The target, a YlbF family regulator: MASVYELARNLGEELKNTPQVMELMSAKKAYEESPEIAAAVEEYTRLHQEFEAKMQKGGISAEEQKAFSEDMAKRGEEIRNNKIAADLFAAEMNFNNFMNSIFTIVTSTLTGEEPAESGCSPSACASCGGGCH

The starting design, an 80-residue minibinder: SDEERELERKKRLFSFRAYFKAIDAVKAIKKAKSLKERLGIAAFALNNFGAPVAFEPEAVEKSDVKNFTSTVVNAALHPN

Predicted structure:
């Protein structure tokens, strides 16, 4: 019988070939290599640091602070709605749901209980709150 | 060096993602009607943050993890 550690290593090797992991790695690479995303994030960071410096000097009104926050929210939403960034966020969610499903199989085997697929999945319980077991 | 500049770029890209993951989690928590629902959403968000930490450990600042965790927990406990 293979050791628990050997089984874990084998699982890791098999995970590399799943669409969930392959899509995540592809999306991560695209995100890290996108000059458009990098430039937009750098500009976002620059504006935030510039405004923080002005706040430390004082003289920033409540209206100016609100206008800055709204501008930064719009800029952040534009980056996030970029297909490359959106694809990465979605791939991370999909991978997390996939790993949770694998972990649920492991824990249900330990306890002898049926997997939670008949009700809420572990990822769905966050939106259901206390309605799932 | 080129490696240091590349790492700093990855850290900025990670920090941006962490920030917006927190915003999404807070939005979802604020829609919930009960403490139990809010805590469930917070637990899911903390688990969902784990993928970038696991795959990009060199890009992860300790402050990003701390800020994400406290933001999500505070939203769940203090929903107004």
């Amino acid at each position: 019988m293979a050791s628990v550690y050997e089984l874990a290593r084998n699982l890791g090797e098999e995970l590399k070939n799943t669409p969930q992991v392959m899509e995540l790695m592809s999306a991560k690479k695209a995100y890290e290599e996108s000059p458009e995303i990098a430039a937009a994030v750098e500009e976002y960071t620059r504006l935030h640091q510039e405004f923080e410096a002005k706040m430390q000097k004082g003289g920033i009104s409540a209206e100016e602070q609100k206008a800055f926050s709204e501008d930064m929210a719009k800029r952040g939403e534009e980056i996030r709605n970029n297909k490359i960034a959106a694809d990465l966020f979605a791939a991370e969610m999909n991978f997390n749901n996939f790993m949770n499903s694998i972990f649920t199989i492991v824990t249900s085997t330990l306890t002898g209980e049926e997997p939670a697929e008949s009700g809420c999945s572990p990822s769905a319980c966050a939106s259901c709150g206390g309605g799932c077991h | 060096s080129d490696e240091e500049r590349e790492l700093e770029r990855k850290k900025r890209l990670f920090s941006f993602r962490a920030y917006f993951k927190a915003i999404d989690a807070v939005k979802a928590i604020k829609k919930a009607k009960s403490l139990k629902e809010r805590l469930g959403i917070a637990a899911f968000a903390l688990n969902n943050f784990g993928a970038p930490v696991a795959f990009e450990p060199e890009a992860v600042e300790k402050s990003d993890v701390k800020n994400f965790t406290s933001t999500v927990v505070n939203a769940a406990l203090h929903p107004n």

The site lay across the target's helices. It combined nonpolar and aromatic side chains, such as L24, M25, Y31, V41, Y44, F89 and F95, with charged ones, including K28, E42, R80 and E92. All structures and effects on binding described here were predicted by computation and may be mistaken.

The binder met this surface with two helices. On the first, L13, F16 and F20 made nonpolar contacts, while salt bridges joined R12 to target E42, R17 and K21 to target E92, and D24 to target R80. On the second, residues from F44 to F55 lay along target E92 to N96 and reached target L24 and M25. Each candidate was compared with the parent, meaning the best design up to that point.

## Candidate 1

Changing R to M at position 12 and F to K at position 55 gave a candidate that ranked worse than the starting design. Binder R12 had formed a salt bridge with target E42, and binder F55 had rested against target L24, M25 and F95. The variant could not be placed reliably. Losing an ion pair and putting a charge in a nonpolar patch were both plausible costs.

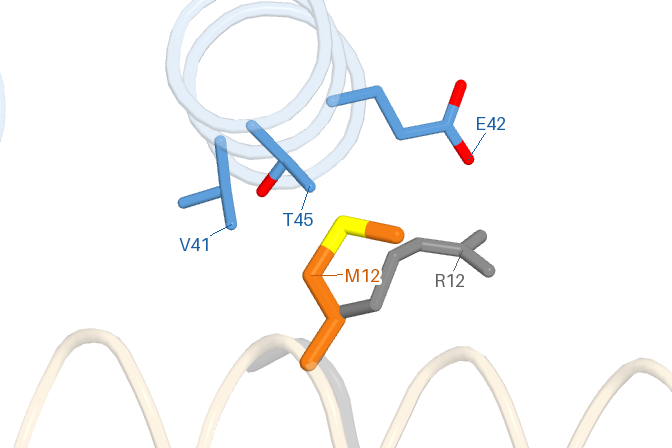
R to M at position 12, overlaid on the parent's pose, with the old side chain gray, the new one orange, and target V41, E42 and T45 blue. Only one of the repeated predictions is pictured each time, with dashes for its possible hydrogen bonds; the discussion ignores those that don't recur across predictions.

## Candidate 2

With L to F at position 13 and N to L at position 48, the design ranked lower. Binder L13 had fitted against target Y31 and V41, while binder N48 had hydrogen-bonded to target N96. No dependable binding arrangement emerged. The ring may have been too bulky, and a leucine side chain cannot make that hydrogen bond, but the two effects were not separated.

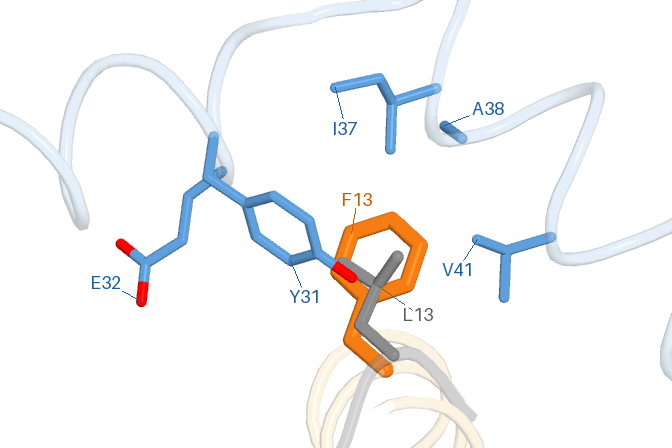
L to F at position 13, beside target Y31, E32, I37, A38 and V41.

## Candidate 3

A single substitution, A to F at position 51, ranked far better. On the binder's second helix, alanine had reached only target F95, whereas phenylalanine reached target M99 as well. The larger side chain probably buried hydrophobic surface that a methyl group had left uncovered. This candidate became the parent.

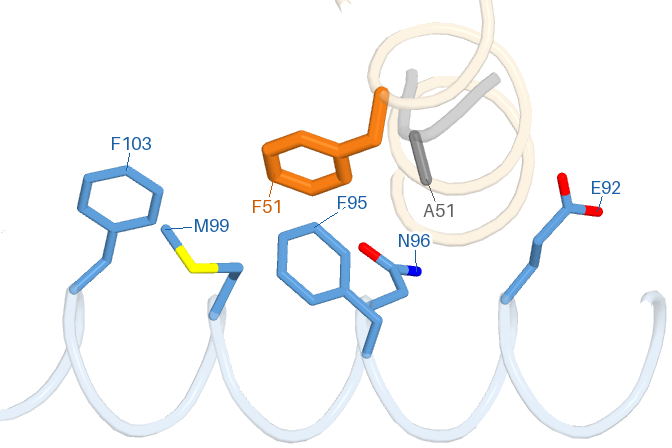
A to F at position 51, among target F95, N96, M99 and F103.

## Candidate 4

The pairing of F to M at position 20 with N to Q at position 47 ranked higher, and both were carried forward. Binder M20 kept the ring's contacts with target G76, R80 and F89. Binder N47 had no consistent partner in this parent, but glutamine, one methylene longer, hydrogen-bonded to target N100. That reach may have helped, as may methionine's flexibility.

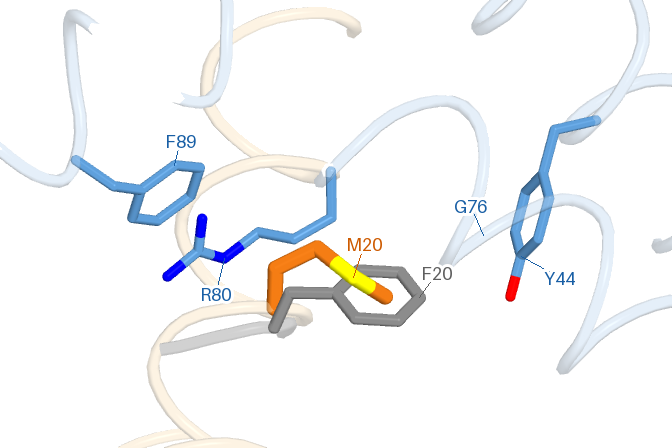
F to M at position 20, with target Y44, G76, R80 and F89.

## Candidate 5

Substituting R to I at position 17 and F to T at position 51 left the design ranking worse. Binder I17 lay against target Y31, L88 and F89 but could not keep the salt bridge to target E92. Binder T51 exchanged packing with target F95 and M99 for a hydrogen bond to target N96. Either loss could have mattered, and other contacts changed too, including a broken bridge between binder R12 and target E42.

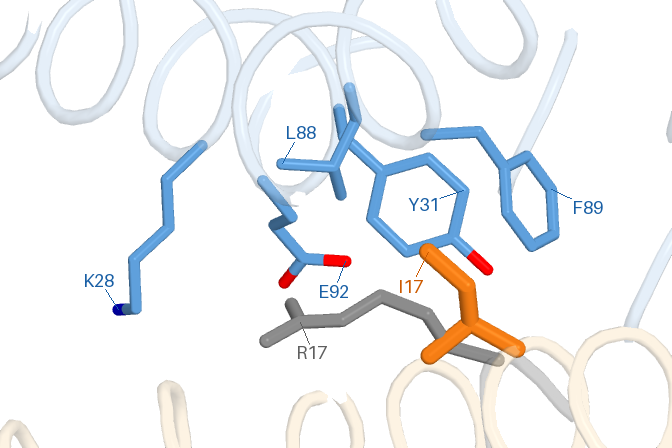
R to I at position 17, near target Y31, L88, F89 and E92.

## Candidate 6

This candidate carried R to W at position 17 and K to Y at position 21, and it ranked far worse. Both original residues had formed salt bridges with target E92. Binder W17 still hydrogen-bonded to that glutamate and met target F89, while binder Y21 only grazed target F89. Neutral aromatics seemed a poor replacement for positive charge beside the carboxylate.

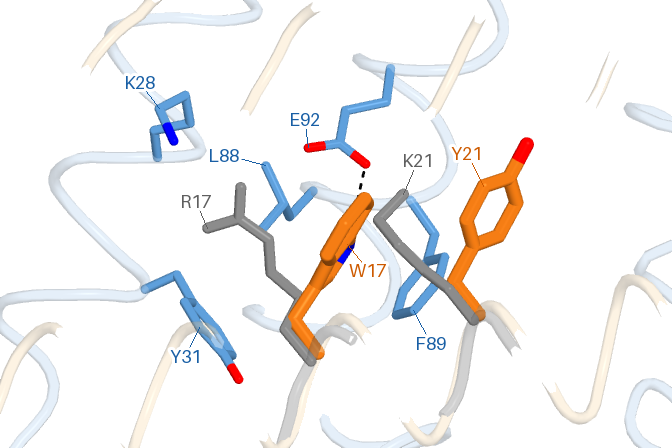
R to W at position 17 and K to Y at position 21, with target Y31, L88, F89 and E92.

## Candidate 7

Together, R to M at position 12 and F to L at position 16 ranked far lower. In the parent, binder R12 had paired with target E42, and binder F16 had sat among target V41, Y44, G76 and I79. The new complex was too uncertain to read. Leucine may have underfilled the ring's pocket, though the missing charge could also have contributed.

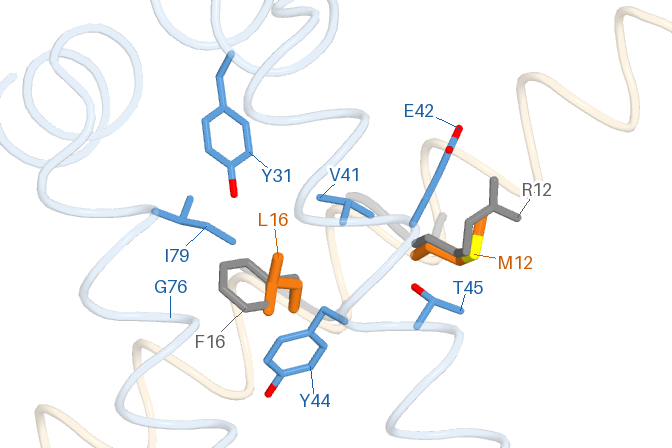
R to M at position 12 and F to L at position 16, facing target V41, E42, Y44, T45, G76 and I79.

## Candidate 8

After R to K at position 17 and Y to E at position 19, the design ranked better and became the parent. Binder K17 preserved the salt bridge to target E92 and lay along target L88 and F89. Binder E19 stayed against target Y44, as tyrosine had, and added a hydrogen bond to it, a possible source of the gain. Elsewhere, binder R12 lost its bridge to target E42.

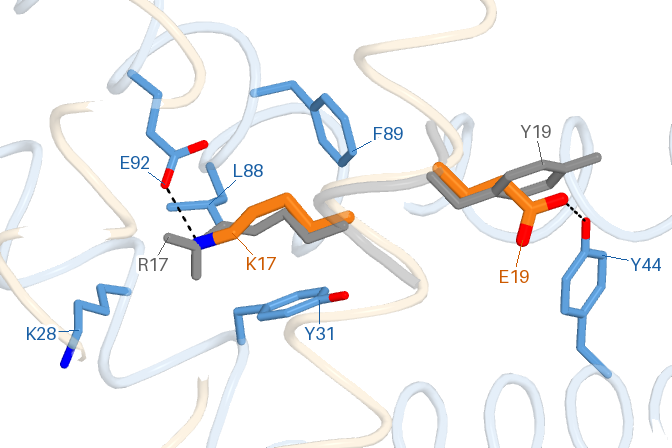
R to K at position 17 and Y to E at position 19, with target Y44, L88, F89 and E92.

## Candidate 9

On its own, R to L at position 12 ranked far worse. Leucine contacted target T45 just as arginine had, but the binder shifted. Its R9 lost a hydrogen bond to the backbone of target E32, and its F51 lost contact with target M99. The parent already lacked the bridge to target E42, so breaking it was not the explanation. Arginine's length or general attraction to this acidic region may have helped position the helix.

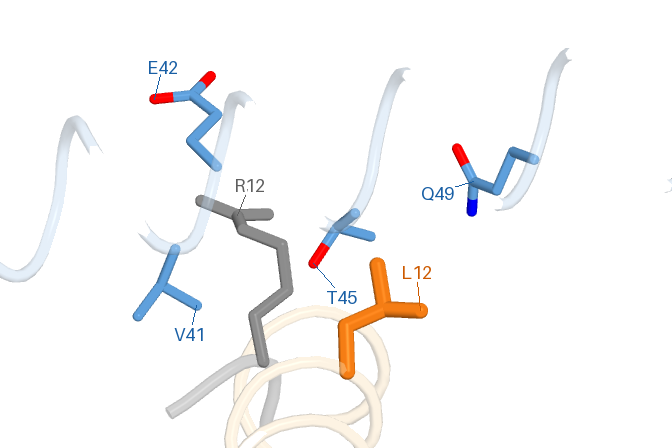
R to L at position 12, beside target V41, E42, T45 and Q49.

## Candidate 10

Three substitutions, L to F at position 13, K to Y at position 17 and N to S at position 48, ranked far lower as a set. Binder F13 kept target Y31 but traded E32, I37 and V41 for L88 and F89. Binder Y17 touched target E92 without a salt bridge, and binder K21 lost its own bridge there. Position 48 made only light contact before and after. Displaced packing and lost charge pairing were the likelier causes.

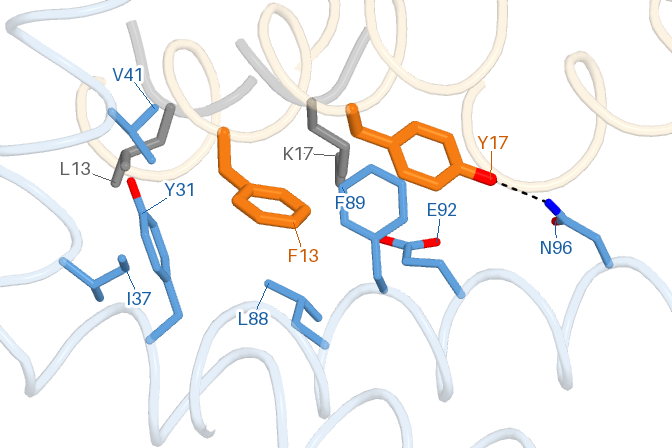
L to F at position 13 and K to Y at position 17, among target Y31, V41, L88, F89 and E92.

## Candidate 11

Combining E to L at position 37 with F to Q at position 51 produced a design that ranked far worse. Binder E37 had no regular partner, and leucine merely brushed target C125. Binder F51 had covered target F95, N96 and M99, whereas glutamine held no lasting contact. Exposing that patch probably outweighed the contacts gained elsewhere, such as binder I41 against target A126.

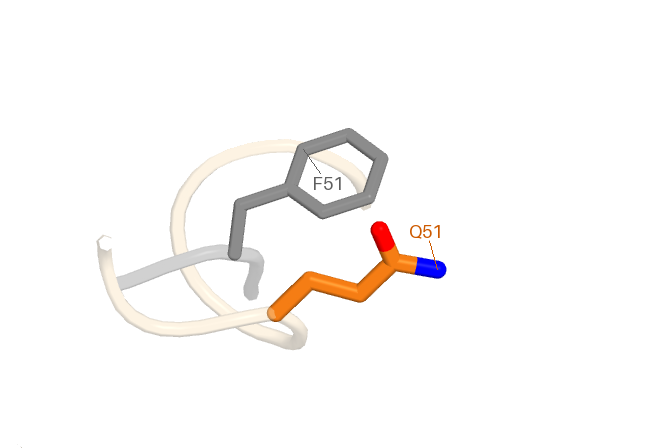
F to Q at position 51, with the parent overlaid on the new pose and no target residue near enough to draw.

## Candidate 12

The candidate with M to L at position 20 and F to L at position 55 ranked lower. Binder L20 retained target G76 and F89 and also met R80. Binder L55, however, only skimmed target L24, M25 and F95, where phenylalanine had been well seated. The contacts pointed to the smaller side chain at position 55, although neither substitution was tested alone.

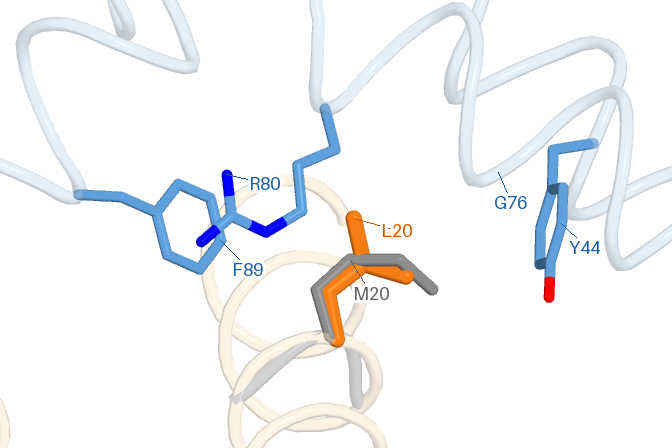
M to L at position 20, with target Y44, G76, R80 and F89.

## Candidate 13

Changing L to S at position 13 and E to D at position 37 made the design rank far worse. Binder L13 had nestled among target Y31, E32, I37 and V41, while binder E37 had no persistent contact. The variant's placement was unreliable, but the more likely problem was a small polar serine at a largely hydrophobic spot.

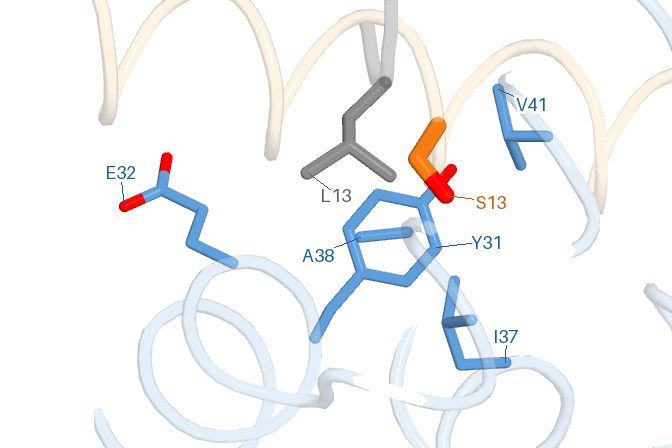
L to S at position 13, overlaid on the parent's pose beside target Y31, E32, I37, A38 and V41.

## Candidate 14

With R to H at position 9 and F to M at position 16, the candidate ranked far lower. Binder R9 had hydrogen-bonded to the backbone of target E32 and touched target A38, and binder F16 had occupied the pocket by target Y44 and I79. No trustworthy complex was obtained. Histidine may have lacked the reach, and methionine the broad, flat shape.

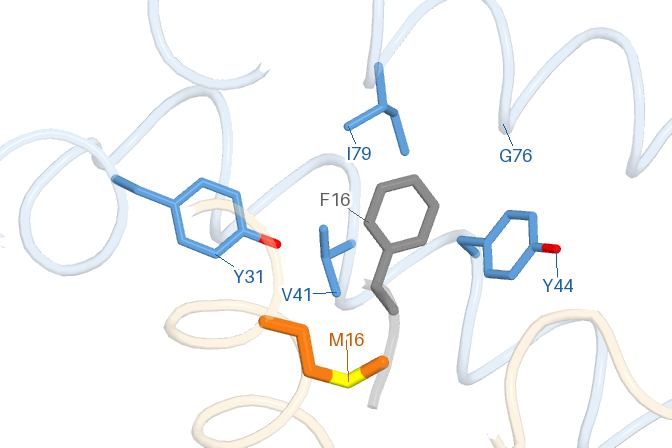
F to M at position 16, overlaid on the parent's pose among target Y31, V41, Y44, G76 and I79.

## Candidate 15

The combination of K to R at position 17, E to G at position 37 and E to K at position 56 ranked far worse. Binder R17 kept the bridge to target E92 but came near the positive target K28. In the binder's loop, K56 escaped glutamate's closeness to the acidic target E32 and E92, yet still lay against target K28. Position 37 remained unengaged. Crowded positive charge, or a helix loosened by glycine, could have explained the drop.

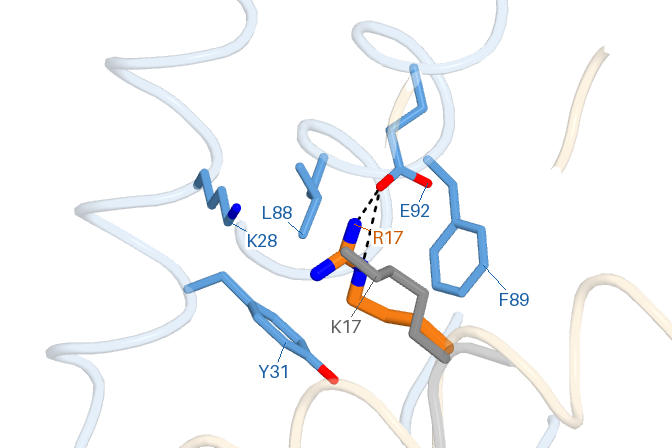
K to R at position 17, near target K28, Y31, L88, F89 and E92.

## Candidate 16

Alone, P to M at position 52 ranked about level with the parent and was not kept. Both residues made only glancing contact with target E92. Binder R12 gained contact with target E42 and binder K21 with target E92, while binder Q47 moved its hydrogen bond from target N100 to N96. Removing a proline often steadies a helix, but no net benefit appeared.

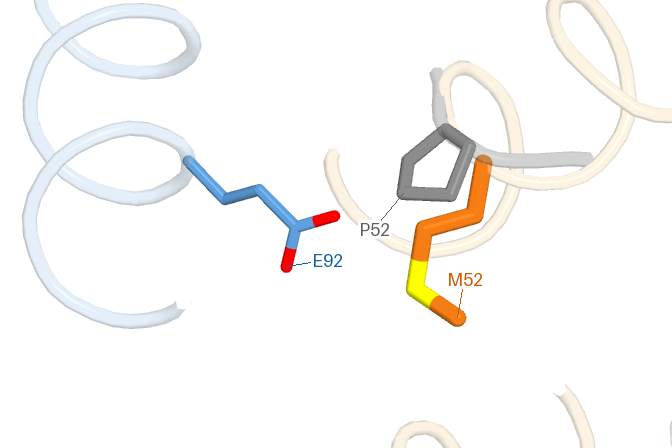
P to M at position 52, next to target E92.

## Candidate 17

Bringing together K to R at position 17, N to G at position 48 and P to M at position 52 gave a design that ranked higher, and all three were kept. Binder R17 added contact with target Y31 while retaining L88, F89 and the bridge to E92. Binder G48 and M52 touched the target only lightly, like their predecessors, and binder Q47 traded target N100 for the backbone of N96. Arginine's packing or the room freed by glycine may have helped, but neither was isolated.

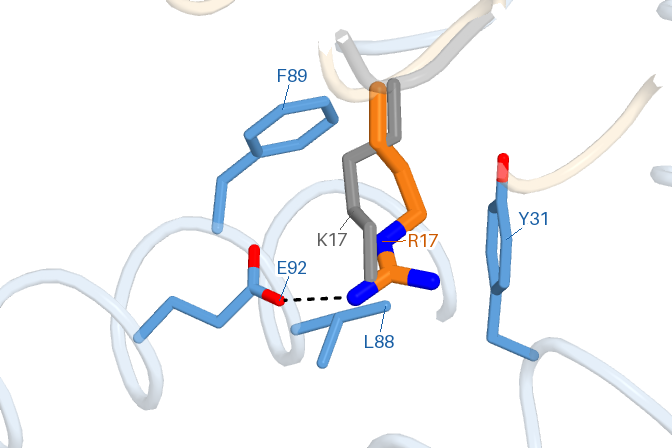
K to R at position 17, with target Y31, L88, F89 and E92.

## The resulting design

Candidate 17 was the best overall and ranked far better than the start. It carried Y to E at position 19, F to M at position 20, N to Q at position 47, N to G at position 48, A to F at position 51 and P to M at position 52, with position 17 back at its original arginine.

Its sequence: SDEERELERKKRLFSFRAEMKAIDAVKAIKKAKSLKERLGIAAFALQGFGFMVAFEPEAVEKSDVKNFTSTVVNAALHPN

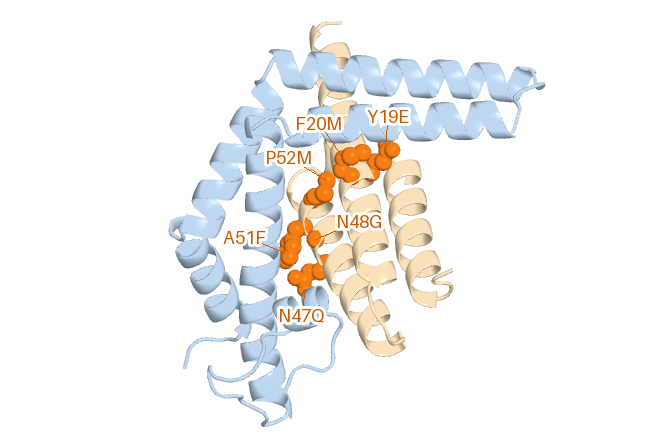
The whole final complex, with the target pale blue, the binder pale orange and side chains that differ from the start as orange spheres.

The predictions favored hydrophobic side chains sized to their patches. The clearest case was binder F51, covering target F95, M99 and F103. Combined substitutions gave less direct support for binder L13 against target Y31 and V41, binder F16 among target V41, Y44, G76 and I79, and binder F55 against target L24, M25 and F95. Methionine was accommodated at binder position 20.

Around that core, the predictions favored long charged or polar side chains: arginine at binder position 12, and arginine or lysine at position 17 alongside K21, both facing target E92. Binder E19 and Q47 offered hydrogen bonds to target Y44 and to target N96 or N100, though each arrived with another substitution.

The choices to avoid, judging by the lower-ranked candidates, were nonpolar replacements for binder R12, neutral residues at position 17, smaller or polar residues in place of the interface phenylalanines at 16, 51 and 55, a ring or a serine at position 13, and possibly extra positive charge near target K28. Predicted binding was best when the nonpolar patches stayed covered and target E92 kept its positive partners.